Side-chain replacements in a minibinder against biotin carboxyl carrier protein

A lone phenylalanine, set on a loop, was the only aromatic residue in a methionine-rich site on the target, the biotin carboxyl carrier protein of bacterial acetyl-CoA carboxylase. Variants of a 93-residue helical minibinder were ranked against this site. All structures and outcomes were model predictions, untested by experiment.

Target sequence: MDLRKIKKLIEMLQESDLNEIEVKEGEESVRINRKKENIVQTSPSMLATNQLNKNDNLNETDNSVKSDNHESIVSPMVGTFYRKPAPDKEPFIEVGQIIKKGETVCIIEAMKMMNQVKSEFDGTVVSINIGDGEPVEFGQELISIEKS

Starting binder: GRRRERRVRRAFRRMLEELDGVTELPDLARFRRAARRGDHRRQLFYTRRAMRRGDDAEAYLLNFMFTMAVLPRAVTPEFFRQNVANLRRMVDQ

Predicted complex (target, then binder):
Amino acid sequence: MDLRKIKKLIEMLQESDLNEIEVKEGEESVRINRKKENIVQTSPSMLATNQLNKNDNLNETDNSVKSDNHESIVSPMVGTFYRKPAPDKEPFIEVGQIIKKGETVCIIEAMKMMNQVKSEFDGTVVSINIGDGEPVEFGQELISIEKS
Amino acid sequence: GRRRERRVRRAFRRMLEELDGVTELPDLARFRRAARRGDHRRQLFYTRRAMRRGDDAEAYLLNFMFTMAVLPRAVTPEFFRQNVANLRRMVDQ
Repeated sequence: MDLRKIKKLIEMLQESDLNEIEVKEGEESVRINRKKENIVQTSPSMLATNQLNKNDNLNETDNSVKSDNHESIVSPMVGTFYRKPAPDKEPFIEVGQIIKKGETVCIIEAMKMMNQVKSEFDGTVVSINIGDGEPVEFGQELISIEKS
Repeated sequence: GRRRERRVRRAFRRMLEELDGVTELPDLARFRRAARRGDHRRQLFYTRRAMRRGDDAEAYLLNFMFTMAVLPRAVTPEFFRQNVANLRRMVDQ
């Protein structure tokens, strides 16, 4: 299979968009101040308006049990679940551990790549639903977190 | 967070536009047709078929596109960078 076109695509994307994303990561709130766009995903400004974005989130926020209590970290791919960065290392997390958003919680090995999965939440690990070395499906719940 | 998510979504949309007309990936067009129809089962089928063929770069790309579309919580700069970096490693051989 000749992947040269995909290679060029990736190179272009890394040069223009990833660099821009990486530079802007620490300045995220500044963008909203410039434009005042109320796009579907613009929550900070909607706190001032208070109505519709909470409405959209209220469908999920009426499931506030989920956001007030437990959330799940799910697999982004079909693969094999691993709790450890290597066989002779400690697990990334254990039940009862306090974790922070961005902390690596497991690896999914797929397509010969080790894909780190990071927590979307601050919180405490409630359960680890999959055994080490076991297969997982796309979207399968891996780890339950009680949000702080 | 939401502004970073918008930037990631923009970068992803640009990636999809650059994939228009790519014919070297056996199941890309079929996958994208399934995606436009919201047919998640067919999207996963084509991803797994690429995996069974050993077409790891195609399978990884299809999974990346699927995850970006159907798992809103995966829309982060970190996820995007990891997937692009991994694809690069796969094609750099």

The first variant combined E18V and F80A. Binder E18 had rested on target L9 and M12, and binder F80 on target L13 and L18. The pair seemed to leave predicted affinity lower. The binder sat differently and neither new residue kept a steady contact, suggesting a cost from lost packing on the target helix.

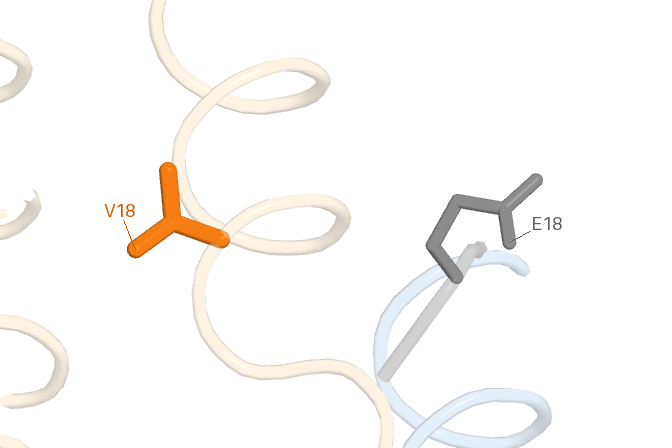
E18V, with the old binder overlaid on the new pose, shows the old side chain in gray and the new in orange, with no target residue (otherwise blue) near enough to draw. The close-ups each come from a single predicted structure, whose polar contacts are dashed; some don't hold up in repeat predictions, and the text doesn't count them.

R48P and R73M replaced arginines that formed salt bridges, the former with target E137 and the latter with target E71 and E120. Predicted affinity was greatly reduced. The binder could not be placed reliably, plausibly because charge pairing was lost and proline disrupted helix 3.

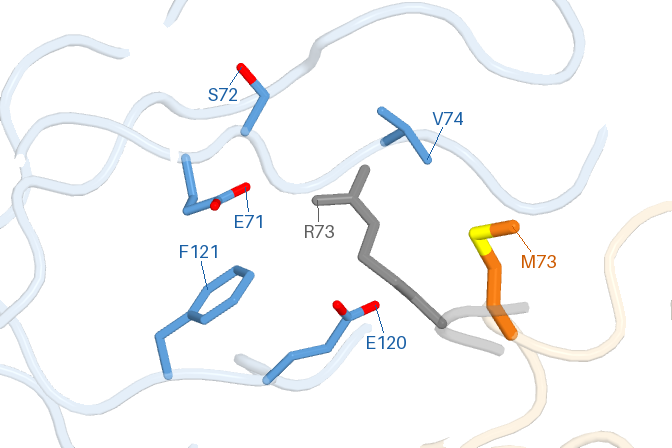
R73M is overlaid on the earlier pose beside target E71, S72 and E120.

G1A and R3G altered the binder's N-terminus, where G1 had no lasting partner and R3 touched target S29, near the like charge of target R31. The variant ranked below the starting design in predicted binding. Neither new residue engaged the target, and binder R4 lost its salt bridge to target E25, perhaps because glycine frayed helix 1.

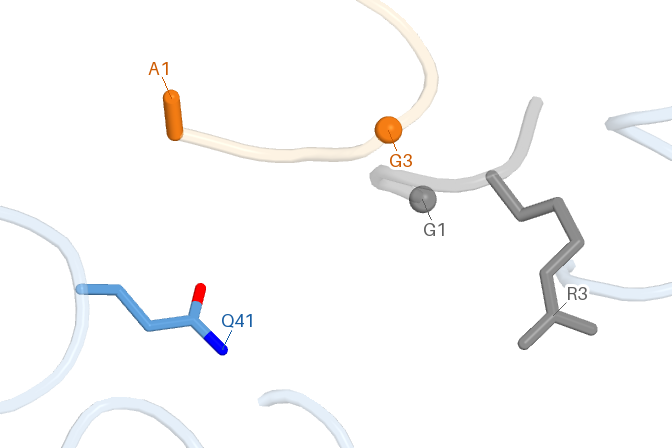
R3G and G1A appear with target Q41, the old binder overlaid on the new pose.

A57W enlarged a helix 4 alanine that grazed target L3. The binding prediction was a loss. Tryptophan reached target M1 and I6, but the binder shifted and gave up helix 1 contacts, suggesting that the ring was too bulky.

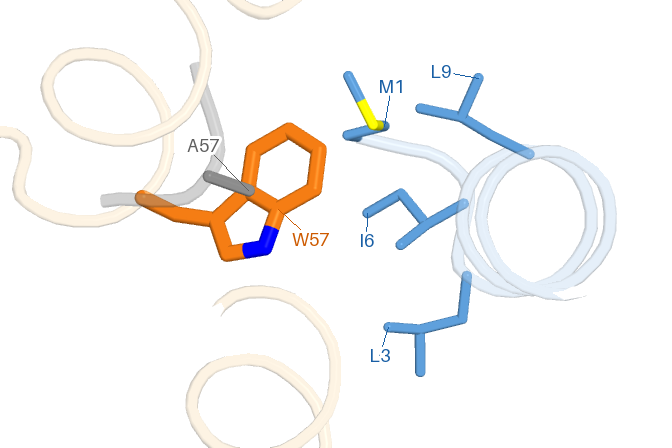
A57W is shown with target M1, L3, I6 and L9.

L71R replaced a loop leucine lying against target V74 and F138, while D92N replaced an aspartate paired with target K7. With both present, the binder's hold was expected to loosen greatly. Binder R71 kept those neighbours and paired with target E120, whereas binder N92 only brushed target K7. The new salt bridge may not have repaid the lost one or the cost of a charge on a hydrophobic patch.

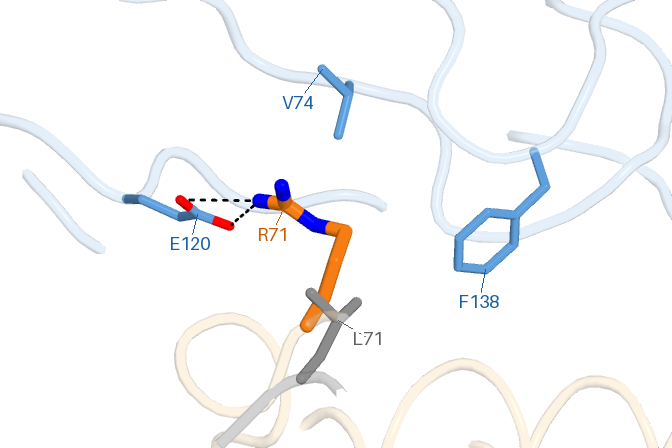
L71R appears with target V74, E120 and F138, the old binder overlaid on the new pose.

R2A removed an arginine with no steady contact, and A74F enlarged a loop alanine just within reach of target E120. Together they appeared to lower computed affinity. Binder F74 met target V74, but helix 1 exchanged partners, possibly because accommodating the rigid ring displaced the binder.

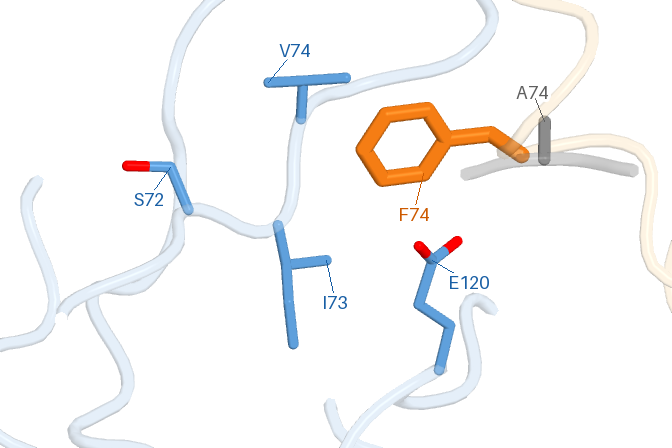
A74F is shown with target S72, I73, V74 and E120.

D56G and A59M changed helix 4 residues that both touched target M111, with the aspartate also forming a salt bridge to target K112. Modelled affinity fell sharply, and no dependable pose emerged. Lost charge pairing, a more flexible helix and crowding by methionine could each have contributed.

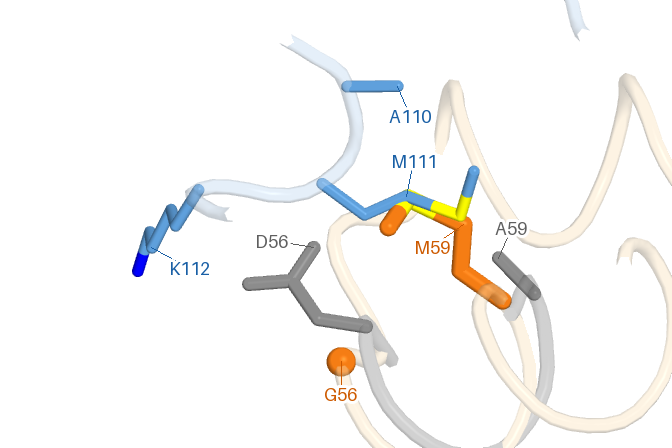
D56G and A59M are overlaid on the earlier pose beside target A110, M111 and K112.

R2P replaced a helix 1 arginine that had no regular target partner. The variant ranked alongside the starting design in predicted binding and was not retained. The pose shifted and proline likewise made no steady contact. It was probably tolerated because a helix's first turn accommodates proline well.

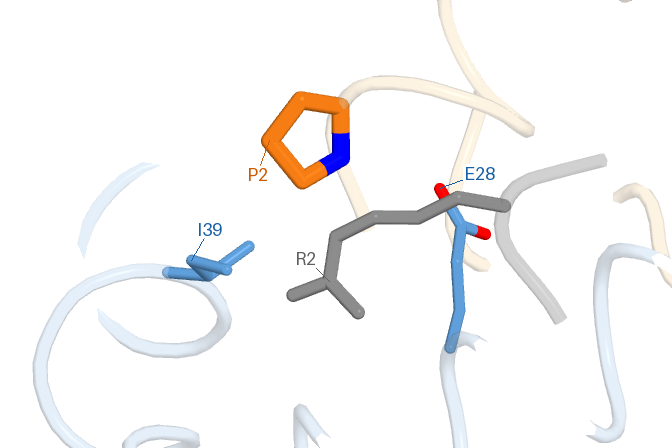
R2P appears with target E28 and I39, the old binder overlaid on the new pose.

L19I altered a leucine touching target L9, and Y60H a tyrosine that lay against target M111 and M113 and hydrogen-bonded to target N115. The predicted result was a large loss of binding. The complex could not be modelled with confidence. Histidine may have lacked tyrosine's reach, although β-branched isoleucine could also have unsettled helix 1.

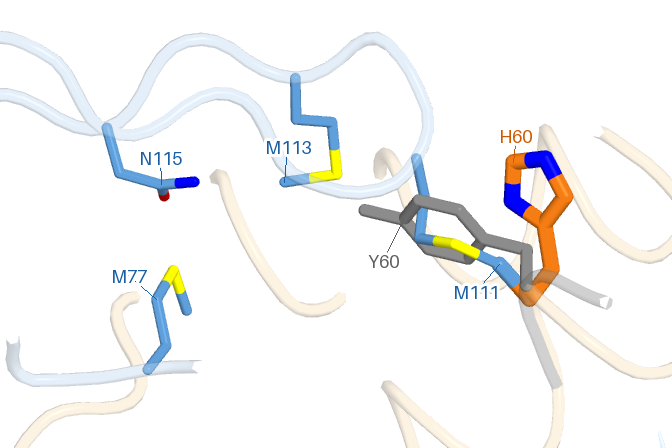
Y60H is shown with target M77, M111, M113 and N115.

F79I replaced a helix 5 ring resting on target P76. The binder's hold was predicted to loosen. Isoleucine lost that contact and only skimmed target Q116 and V117, consistent with proline packing better against a flat aromatic face.

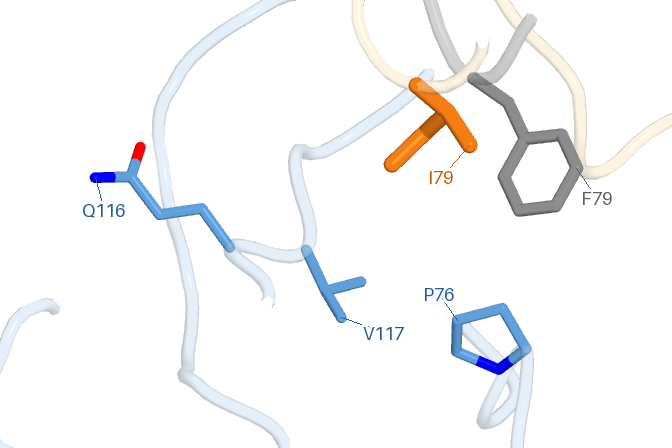
F79I is shown with target P76, Q116 and V117.

A59G removed a methyl group touching target M111, and A74L lengthened the loop alanine near target E120. The pair seemed to leave predicted affinity higher, and it was carried forward as the best design so far. Binder L74 packed against target P76, while binder G59 scarcely met target M111. In the shifted pose, binder M51 reached target V78, and binder Y60 reached target M77 and A110. Leucine may have fitted where phenylalanine had not, or glycine may have let helix 4 settle closer, but neither replacement was tried alone.

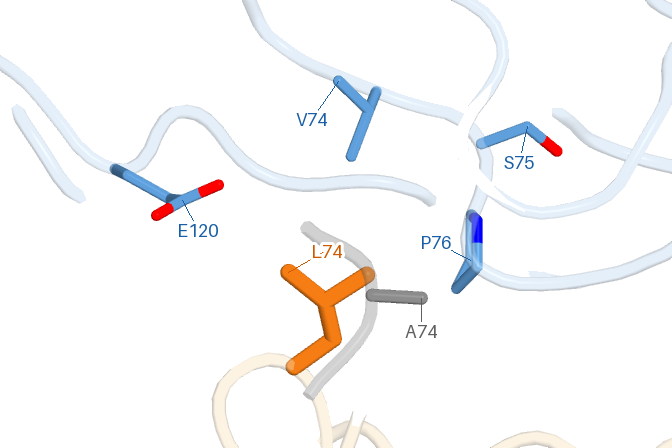
A74L is shown with target V74, S75, P76 and E120.

On this background, F79Y altered the ring contacting target P76 and M77, and R88H an arginine that touched target I10 and hydrogen-bonded to target Q14. Computed affinity was greatly reduced. Tyrosine kept only target P76, and histidine only target I10. A hydroxyl in nonpolar surroundings, the missing hydrogen bond or both may have been responsible.

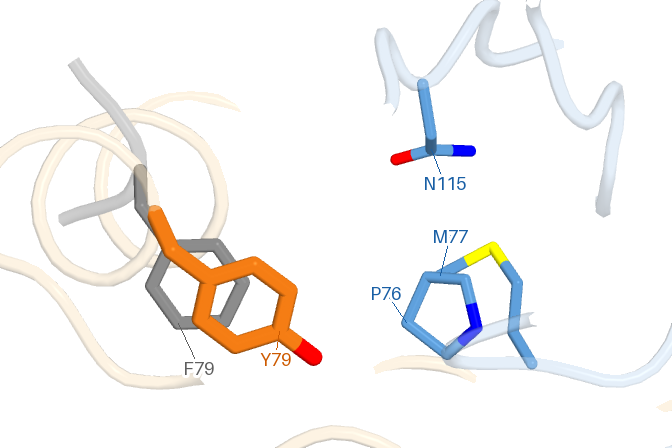
F79Y is shown with target P76, M77 and N115.

R3Y replaced an arginine now without a steady partner, and Q82T a glutamine that lay against target N115 and hydrogen-bonded to the backbone of target Q116. In predicted binding, the variant ranked far below the best design so far. Tyrosine gained target L18, I21 and E22, but threonine lost touch with the target strand, probably being too short to reach it.

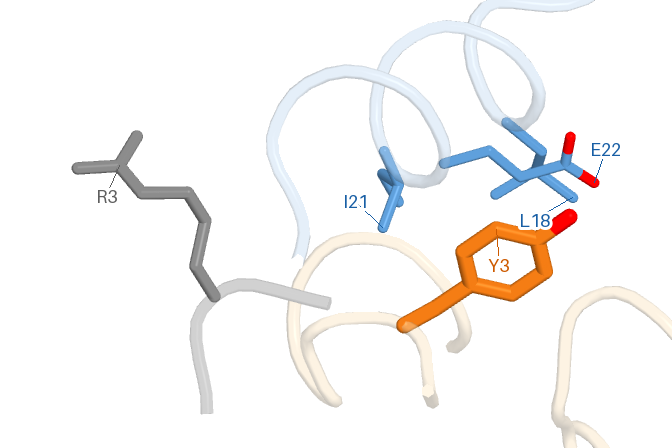
R3Y appears with target L18, I21 and E22, the old binder overlaid on the new pose.

A57L enlarged an alanine that made no lasting contact on this background. The binding prediction was a gain, and the replacement was kept. Leucine lightly touched target L3 and I6, and binder E78 met target K118. It may have suited a space too tight for tryptophan, though the backgrounds differed and such light contacts explained little.

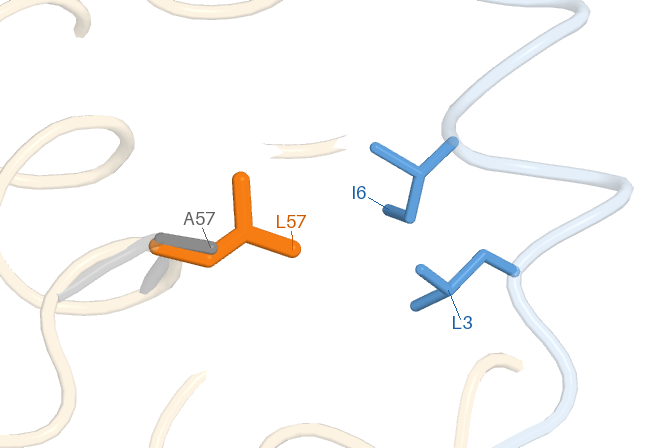
A57L is shown with target L3 and I6.

E18V was then paired with V91A. Binder E18 had contacted target L9 and M12, and binder V91 target K7 and I10. The binder's hold was expected to stay about the same, and neither replacement was kept. Binder V18 lay against target K8 and L9, while binder A91 grazed target L3, K7 and I10. This tolerance pointed to F80A as the likelier cause of the first variant's loss, without isolating it.

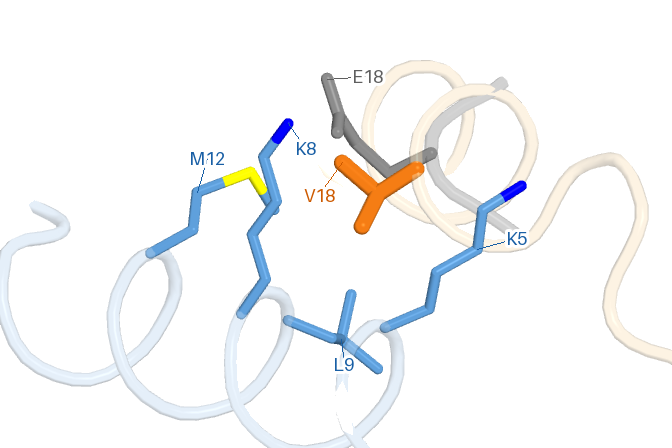
E18V is shown with target K5, K8, L9 and M12.

N63F replaced a helix 4 asparagine that touched target M77 and F138 and hydrogen-bonded to the backbone of target V78. It appeared to leave predicted affinity far lower. No credible placement was found, presumably because the ring crowded a close-fitting site and could not supply the hydrogen bond.

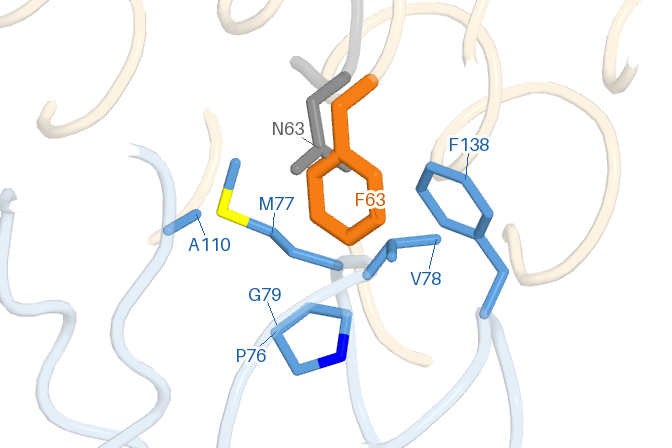
N63F is overlaid on the earlier pose beside target P76, M77, V78 and F138.

The best design overall carried A57L, A59G and A74L. Its interface was confidently modelled, and it ranked far above the start in predicted binding.

Final binder: GRRRERRVRRAFRRMLEELDGVTELPDLARFRRAARRGDHRRQLFYTRRAMRRGDDLEGYLLNFMFTMAVLPRLVTPEFFRQNVANLRRMVDQ

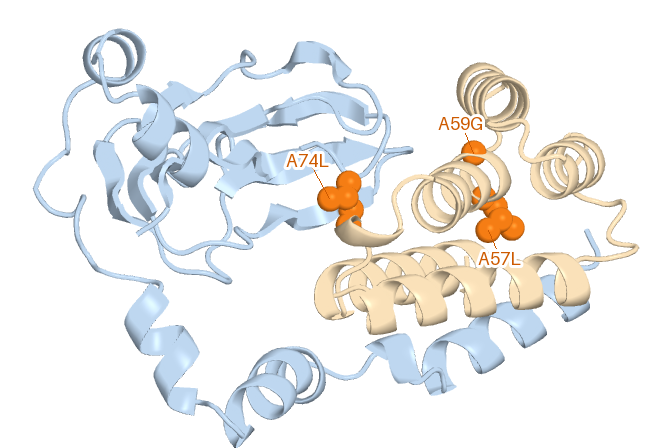
The final complex shows the target in pale blue and the binder in pale orange, with the changed side chains as orange spheres.

The predictions favored a hydrophobic cover over target P76, M77, M111 and F138, interspersed with well-placed polar groups. The clearest binder preferences were a small hydrogen-bonding amide at position 63, phenylalanine at 79 and a medium aliphatic side chain at 57. Paired replacements gave less direct support to glycine at 59 with leucine at 74, aromatic Y60 and F80, hydrophobic L71, the polar reach of Q82 and R88, and the charge of R48 opposite target E137. The predictions argued against large rings at binder positions 57, 63 and possibly 74, proline within helix 3, and shortening the side chains that hydrogen-bonded to the target, even when contacts were gained elsewhere.